User: The target is a DUF1150 family protein from Rhodobacterales: MAEPRETRIDQIDQVPRIVYVRAVDKAALPQDLQEATADIPAPYSLHAPDGERLAIVRDQKLAFLLARQNDLTPVYVN

The starting antibody Fv is: VH: QVQLQESGPGLVKPSQTLSLTCSFSGFSSDLKLYRVGWIRQPSGKGLEWLAYIQGSGKTYYNPSLKSRLTISKDTSKNQVSLKITSVTAADTAVYFCARSQQPRGPYWGQGTLVTVSS VL: DIQMTQSTSSLSASVGDRVTITCRASQRVDGLLAWYQQKPGKAVKLLIYYGKYLQSGVPSRFSGSGSGTDYTLTISSLQQEDFATYFCQQTFSTPYTFGQGTKLEIK

Where do they meet?

Expert: All structures and binding outcomes here are computed predictions, not measurements. Numbering runs sequentially along each chain.

Heavy-chain Leu31, Lys32 and Leu33 in CDR-H1 lie along target residues Glu52 to Ala55, making backbone hydrogen bonds to the strand at Leu54. CDR-H3 meets target Ala36, Ile40 and Val57, while CDR-H2 reaches target Asp71. The light chain contacts target Arg58 and Asp59, and the helix carrying Leu62, Leu65 and Gln69.

User: With that design as the baseline, what does heavy-chain Q102D do?

Expert: Gln102, in CDR-H3, rests against target Val57. The mutation is predicted to be beneficial and joins the baseline. Aspartate only grazes target Ile56, Val57 and Leu66, but heavy-chain Pro103 trades target Ala36 for Ile56. The shorter side chain may let its neighbour settle against the strand.

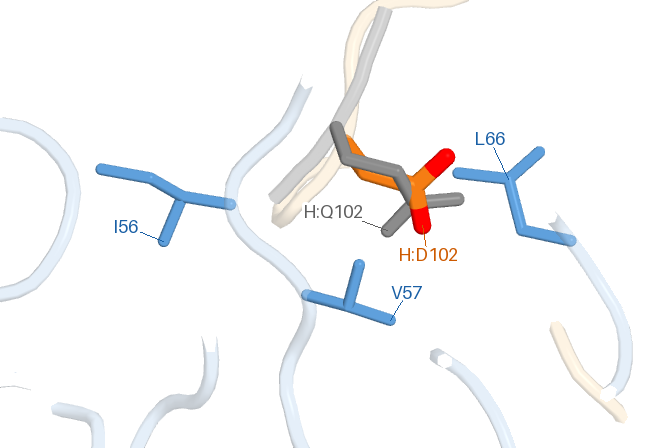
Heavy-chain Q102D, with the old side chain gray, the new one orange, and target Ile56, Val57 and Leu66 blue. Throughout, dashed lines are the polar contacts of just the one model drawn; some don't hold up in repeat predictions, and the text doesn't count them.

User: What about heavy-chain T59S?

Expert: Thr59, in CDR-H2, brushes target Pro4 and Arg5. The variant is predicted to be neutral, so the baseline stands. Serine makes similarly faint contact with target Arg5, Glu6 and Thr7, suggesting that the lost methyl group contributes little.

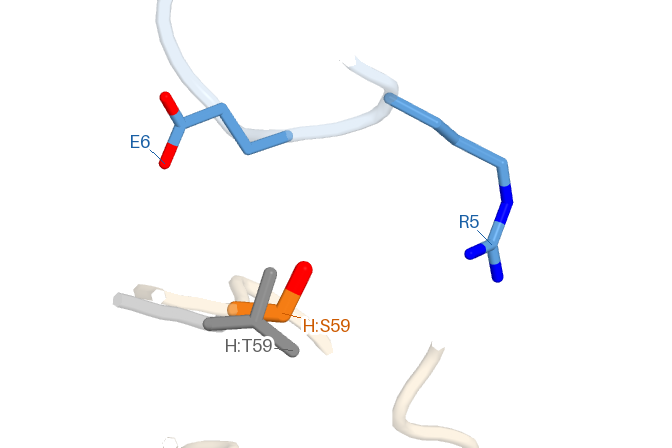
Heavy-chain T59S beside target Arg5 and Glu6.

User: And heavy-chain K58R, next door?

Expert: Lys58 forms a salt bridge with target Asp71 and leans on target Pro4. Predicted binding is essentially unchanged, and lysine stays. Arginine keeps the salt bridge without the proline contact, so either positive side chain seems to serve.

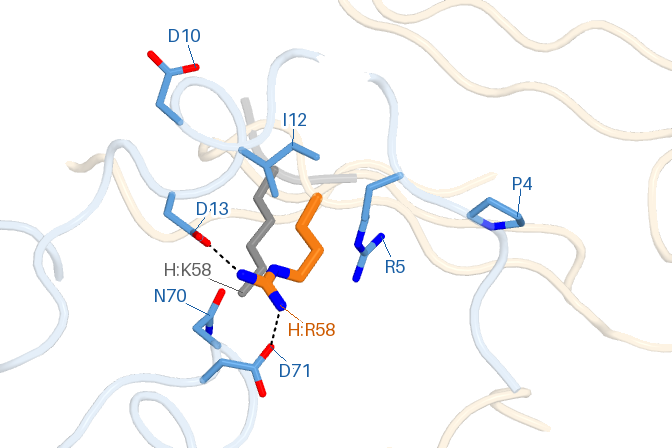
Heavy-chain K58R with target residues including Pro4, Asn70 and Asp71.

User: How does heavy-chain P103S fare?

Expert: Pro103, in CDR-H3, nestles against target Ile40, Ile56 and Val57. The mutation is predicted to diminish binding sharply and is dropped. Serine contacts target Val57 and Leu62, the antibody shifts, and heavy-chain Leu31 loses its packing against target Arg53 and Leu54. Proline probably supplies both a rigid loop shape and a nonpolar surface for this hydrophobic patch, which a small, polar serine cannot replace.

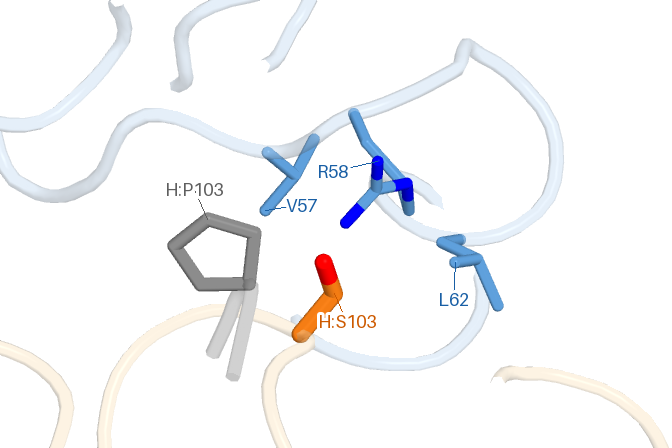
Heavy-chain P103S near target Val57, Arg58 and Leu62, with the old binder overlaid on the new pose.

User: What happens with heavy-chain R104K?

Expert: Arg104, also in CDR-H3, forms a salt bridge with target Asp39 while lying near the like charge of target Arg58. The predicted effect is neutral, and arginine remains. Lysine reproduces both interactions and adds packing against target Ala36. The shared charge may matter more than the shape.

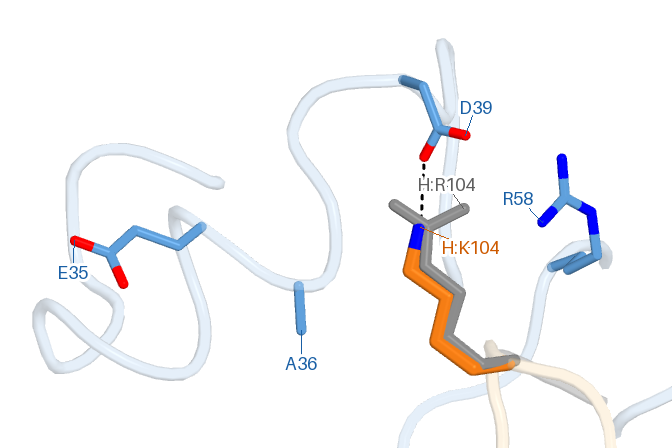
Heavy-chain R104K among target Glu35, Ala36, Asp39 and Arg58.

User: What if heavy-chain D30S and R35T come together?

Expert: Both are in CDR-H1, where Asp30 has no stable target contact and Arg35 just reaches target Gln69. The pair is predicted to boost binding, and both enter the baseline. Ser30 skims target Glu52 and Arg53, while Thr35 makes no lasting contact. Heavy-chain Tyr60 loses a hydrogen bond to target Asp71, and heavy-chain Arg104 loses its interactions with target Asp39 and Arg58. Removing a negative charge near target Glu52 might help, but neither mutation can be credited alone.

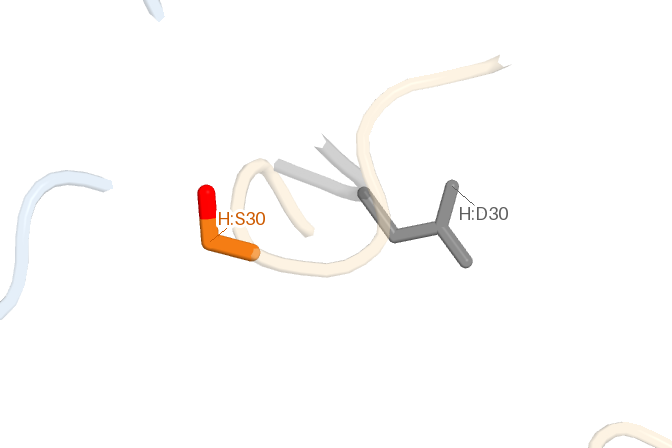
Heavy-chain D30S, with no target residue near enough to draw.

User: How about heavy-chain R104M?

Expert: In this baseline, Arg104 only brushes target Ala36. The mutation is expected to hurt and is not kept. Methionine touches the same alanine just as lightly, so direct contacts offer no explanation. Since lysine is tolerated, a positive charge may be useful near target Asp39 even without a steady salt bridge.

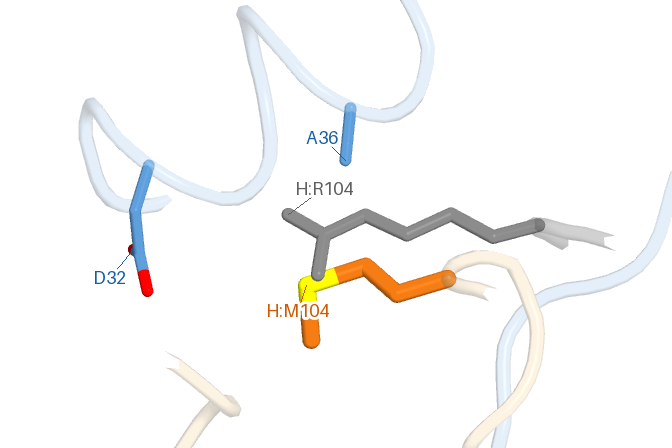
Heavy-chain R104M near target Asp32 and Ala36.

User: What does heavy-chain S29K do?

Expert: Ser29, in CDR-H1, makes no consistent contact with the target. The variant is predicted to be strongly deleterious, so serine stays. Lysine makes none either, leaving the result unexplained by contacts. A long, charged side chain might disturb the loop that presents heavy-chain residues 31 to 33.

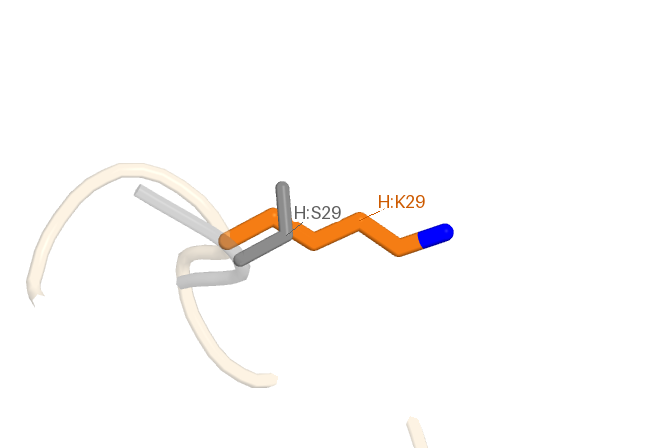
Heavy-chain S29K, with no target residue within drawing range.

User: And heavy-chain K32H?

Expert: Lys32 lies against target Glu52, forms a salt bridge with it, and shares a backbone hydrogen bond with target Leu54. The predicted effect is negative, and the baseline holds. Histidine packs against both residues and bonds to the backbone of target Arg53 and Leu54, but the salt bridge disappears. Among several other rearrangements, heavy-chain Leu33 loses target Leu72. Histidine is mostly uncharged, and its extra contacts apparently cannot make up for the ion pair.

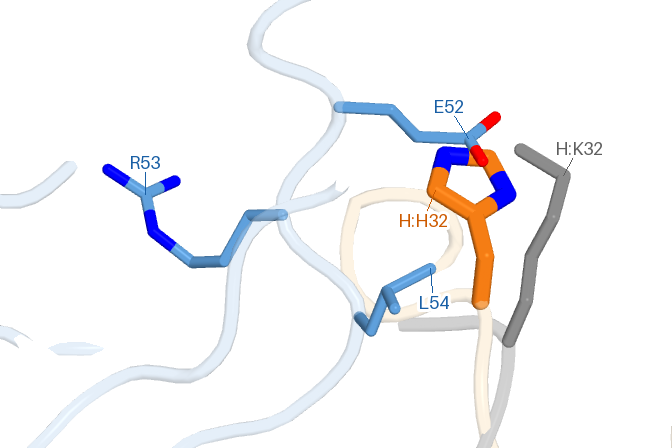
Heavy-chain K32H beside target Glu52, Arg53 and Leu54.

User: What about heavy-chain K32N with light-chain Y49Q?

Expert: Heavy-chain Lys32 pairs with target Glu52, while light-chain Tyr49, a framework residue, lies against target Arg58 and hydrogen-bonds to it. This variant is expected to hurt considerably and is set aside. Asparagine and glutamine hydrogen-bond to those respective partners, and the backbone bond to target Leu54 survives, but the salt bridge and both packing contacts vanish. Heavy-chain Arg104 regains its bridge to target Asp39, again close to target Arg58. Hydrogen bonds alone seem a poor substitute for charge and aromatic surface, though each mutation's share is unknown.

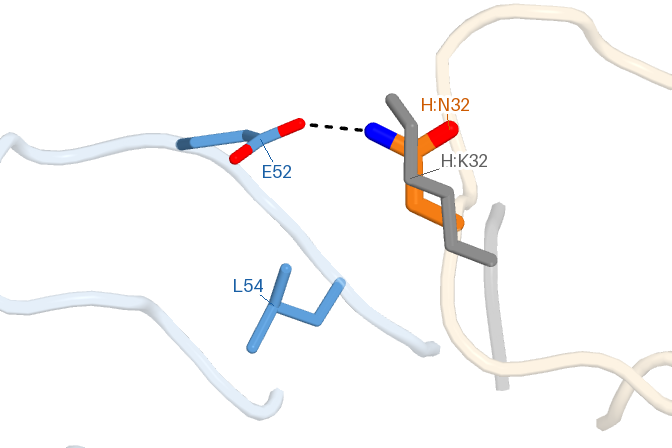
Heavy-chain K32N with target Glu52 and Leu54.

User: What does heavy-chain D102Q, restoring glutamine, do?

Expert: Asp102 now sits against target Val57. The reversal is predicted to diminish binding, so aspartate remains. Glutamine contacts target Val57 and Leu66, and heavy-chain Tyr60 regains its bond to target Asp71, but heavy-chain Pro103 loses target Ile56. This supports the idea that aspartate helps position the proline.

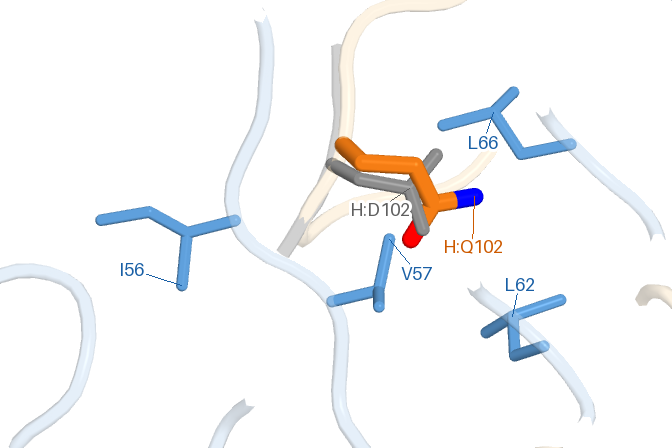
Heavy-chain D102Q among target Ile56, Val57, Leu62 and Leu66.

User: How does heavy-chain Y60A fare?

Expert: Tyr60, in CDR-H2, has only glancing contact with target Gln69 and Asp71. The mutation is expected to help and becomes part of the baseline. Alanine has no steady contact itself, but heavy-chain Lys58 gains a hydrogen bond to the backbone of target Gln69 and packs against target Asp71. Removing the bulky ring plausibly gives that lysine a closer approach.

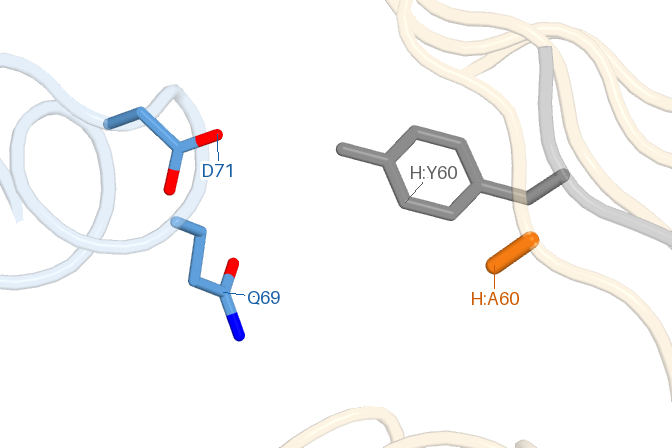
Heavy-chain Y60A near target Gln69 and Asp71.

User: And heavy-chain R104I?

Expert: Arg104 still just grazes target Ala36. The variant is predicted to be deleterious, and arginine is retained. Isoleucine finds no stable contact. As with methionine, a hydrophobic replacement removes the positive charge and appears to offer nothing in return.

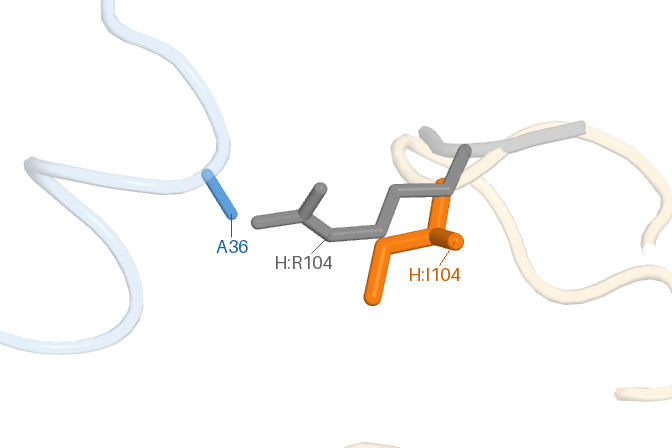
Heavy-chain R104I beside target Ala36.

User: What happens with heavy-chain V36D?

Expert: Val36, in CDR-H1, has no persistent target contact. The mutation is predicted to be neutral, leaving the baseline as it is. Aspartate has none either. Heavy-chain Lys32 loses its packing against target Glu52 but keeps the salt bridge, which may be the more important part of that interaction.

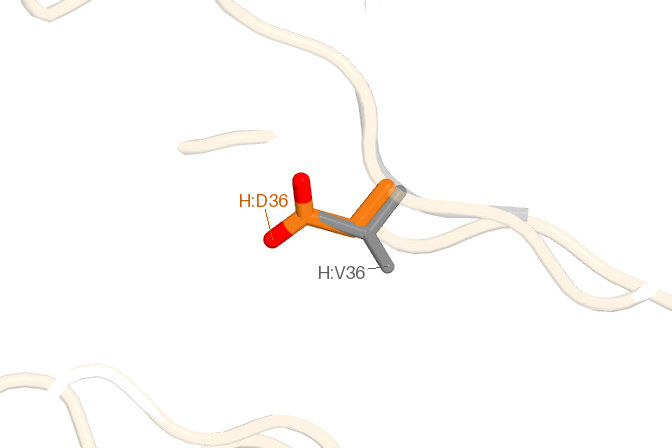
Heavy-chain V36D, with no target residue close enough to show.

User: What about heavy-chain D102I?

Expert: Asp102 rests on target Val57 and Leu66 in this baseline. The predicted effect is strongly negative, so aspartate stays. Isoleucine contacts target Ala55 and Ile56 instead, and heavy-chain Pro103 moves from target Ile56 to Val57. Although the patch is hydrophobic, the branched side chain seems to displace the proline from the same contact that is missing with glutamine.

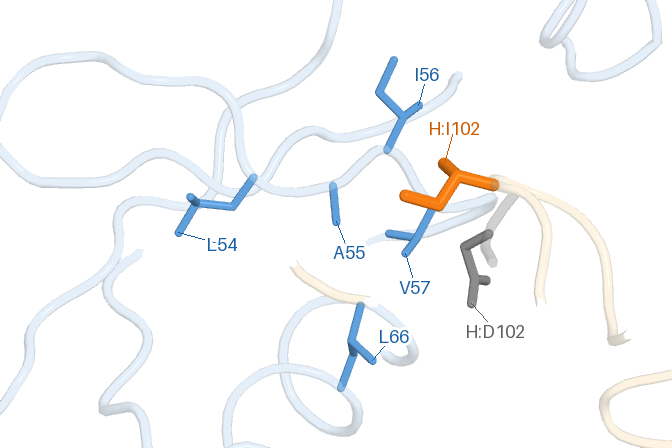
Heavy-chain D102I with target Leu54, Ala55, Ile56, Val57 and Leu66.

User: How do heavy-chain L33D and R104G do together?

Expert: Leu33 shares a backbone hydrogen bond with target Leu54 and fits among target Leu54, Ala55, Asn70 and Leu72. Arg104 lightly touches target Ala36. The pair is predicted to diminish binding greatly and is not adopted. No reliable bound arrangement emerges, so new contacts cannot be described. Burying a charge among leucines is probably costly, and glycine removes a positive charge and may loosen CDR-H3, but these effects cannot be separated.

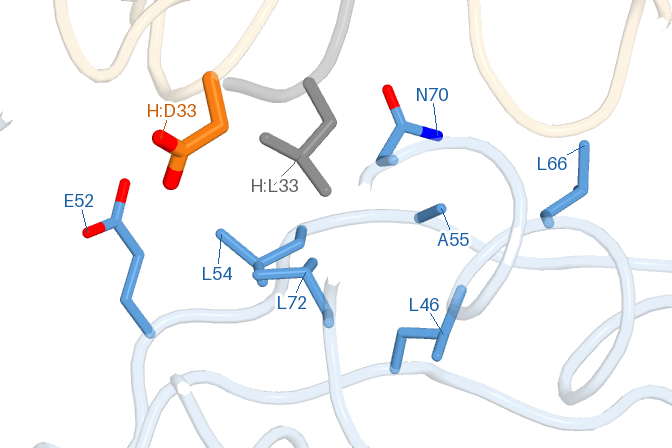
Heavy-chain L33D with target residues including Leu54, Ala55, Asn70 and Leu72.

User: And heavy-chain S30G with light-chain F92Y?

Expert: Heavy-chain Ser30 skims target Glu52 and Arg53, while light-chain Phe92, in CDR-L3, hydrogen-bonds through its backbone to target Gln69. The variant is predicted to be highly deleterious, and neither mutation is kept. Glycine retains the faint contacts, but tyrosine only brushes target Gln69, which also loses its bond from heavy-chain Lys58. Heavy-chain Pro103 adds contact with target Val57. Disruption around target Gln69, a more flexible CDR-H1, or both could be responsible.

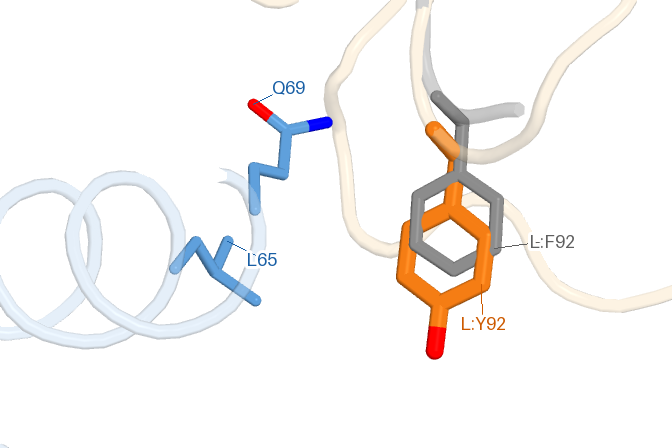
Light-chain F92Y near target Leu65 and Gln69.

User: Which design ranks highest overall?

Expert: The baseline carrying heavy-chain D30S, R35T, Y60A and Q102D, with the light chain unchanged. It is predicted to bind far better than the starting design, and its interface is modelled with confidence.

Its sequence is: VH: QVQLQESGPGLVKPSQTLSLTCSFSGFSSSLKLYTVGWIRQPSGKGLEWLAYIQGSGKTAYNPSLKSRLTISKDTSKNQVSLKITSVTAADTAVYFCARSQDPRGPYWGQGTLVTVSS VL: DIQMTQSTSSLSASVGDRVTITCRASQRVDGLLAWYQQKPGKAVKLLIYYGKYLQSGVPSRFSGSGSGTDYTLTISSLQQEDFATYFCQQTFSTPYTFGQGTKLEIK

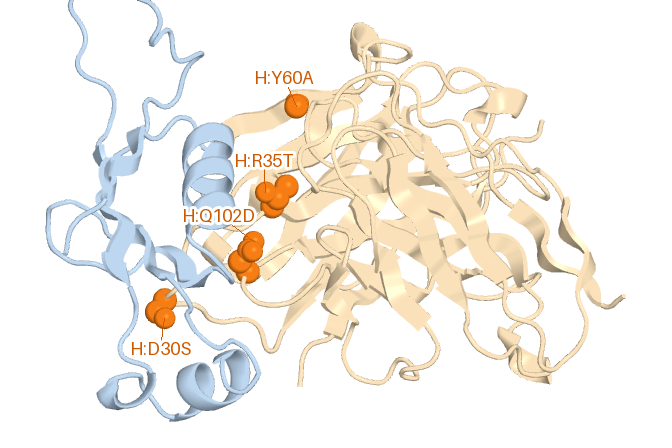
The final complex, with the target pale blue, the antibody pale orange, and side chains that differ from the start as orange spheres.

User: What does this target want from a binder?

Expert: The predictions favor a CDR-H1 backbone paired with the target strand at Leu54. Heavy-chain Leu31 and Leu33 supply nonpolar packing, and a positive side chain at heavy-chain 32 meets target Glu52. In CDR-H3, they favor heavy-chain Pro103 against target Ile40 and Ile56, flanked by a short aspartate at heavy-chain 102 and arginine or lysine at 104. Target Asp71 suits a positive residue at heavy-chain 58, with a small one at 60. Heavy-chain Ser30 and Thr35 are favored as a pair.

The modelled interface also uses light-chain Tyr49 and Tyr53 against target Arg58, light-chain Tyr50 and Leu32 against the helix, and backbone bonds from light-chain Thr91 and Phe92 to target Gln69, though no variant tests these individually.

The predictions argue against lysine at heavy-chain 29, histidine at 32, glutamine or isoleucine at 102, serine at 103 and hydrophobic residues at 104. Less directly, the paired mutations caution against a charge at heavy-chain 33, losing the ring at light-chain 49, or disturbing the hydrogen bonds around target Gln69.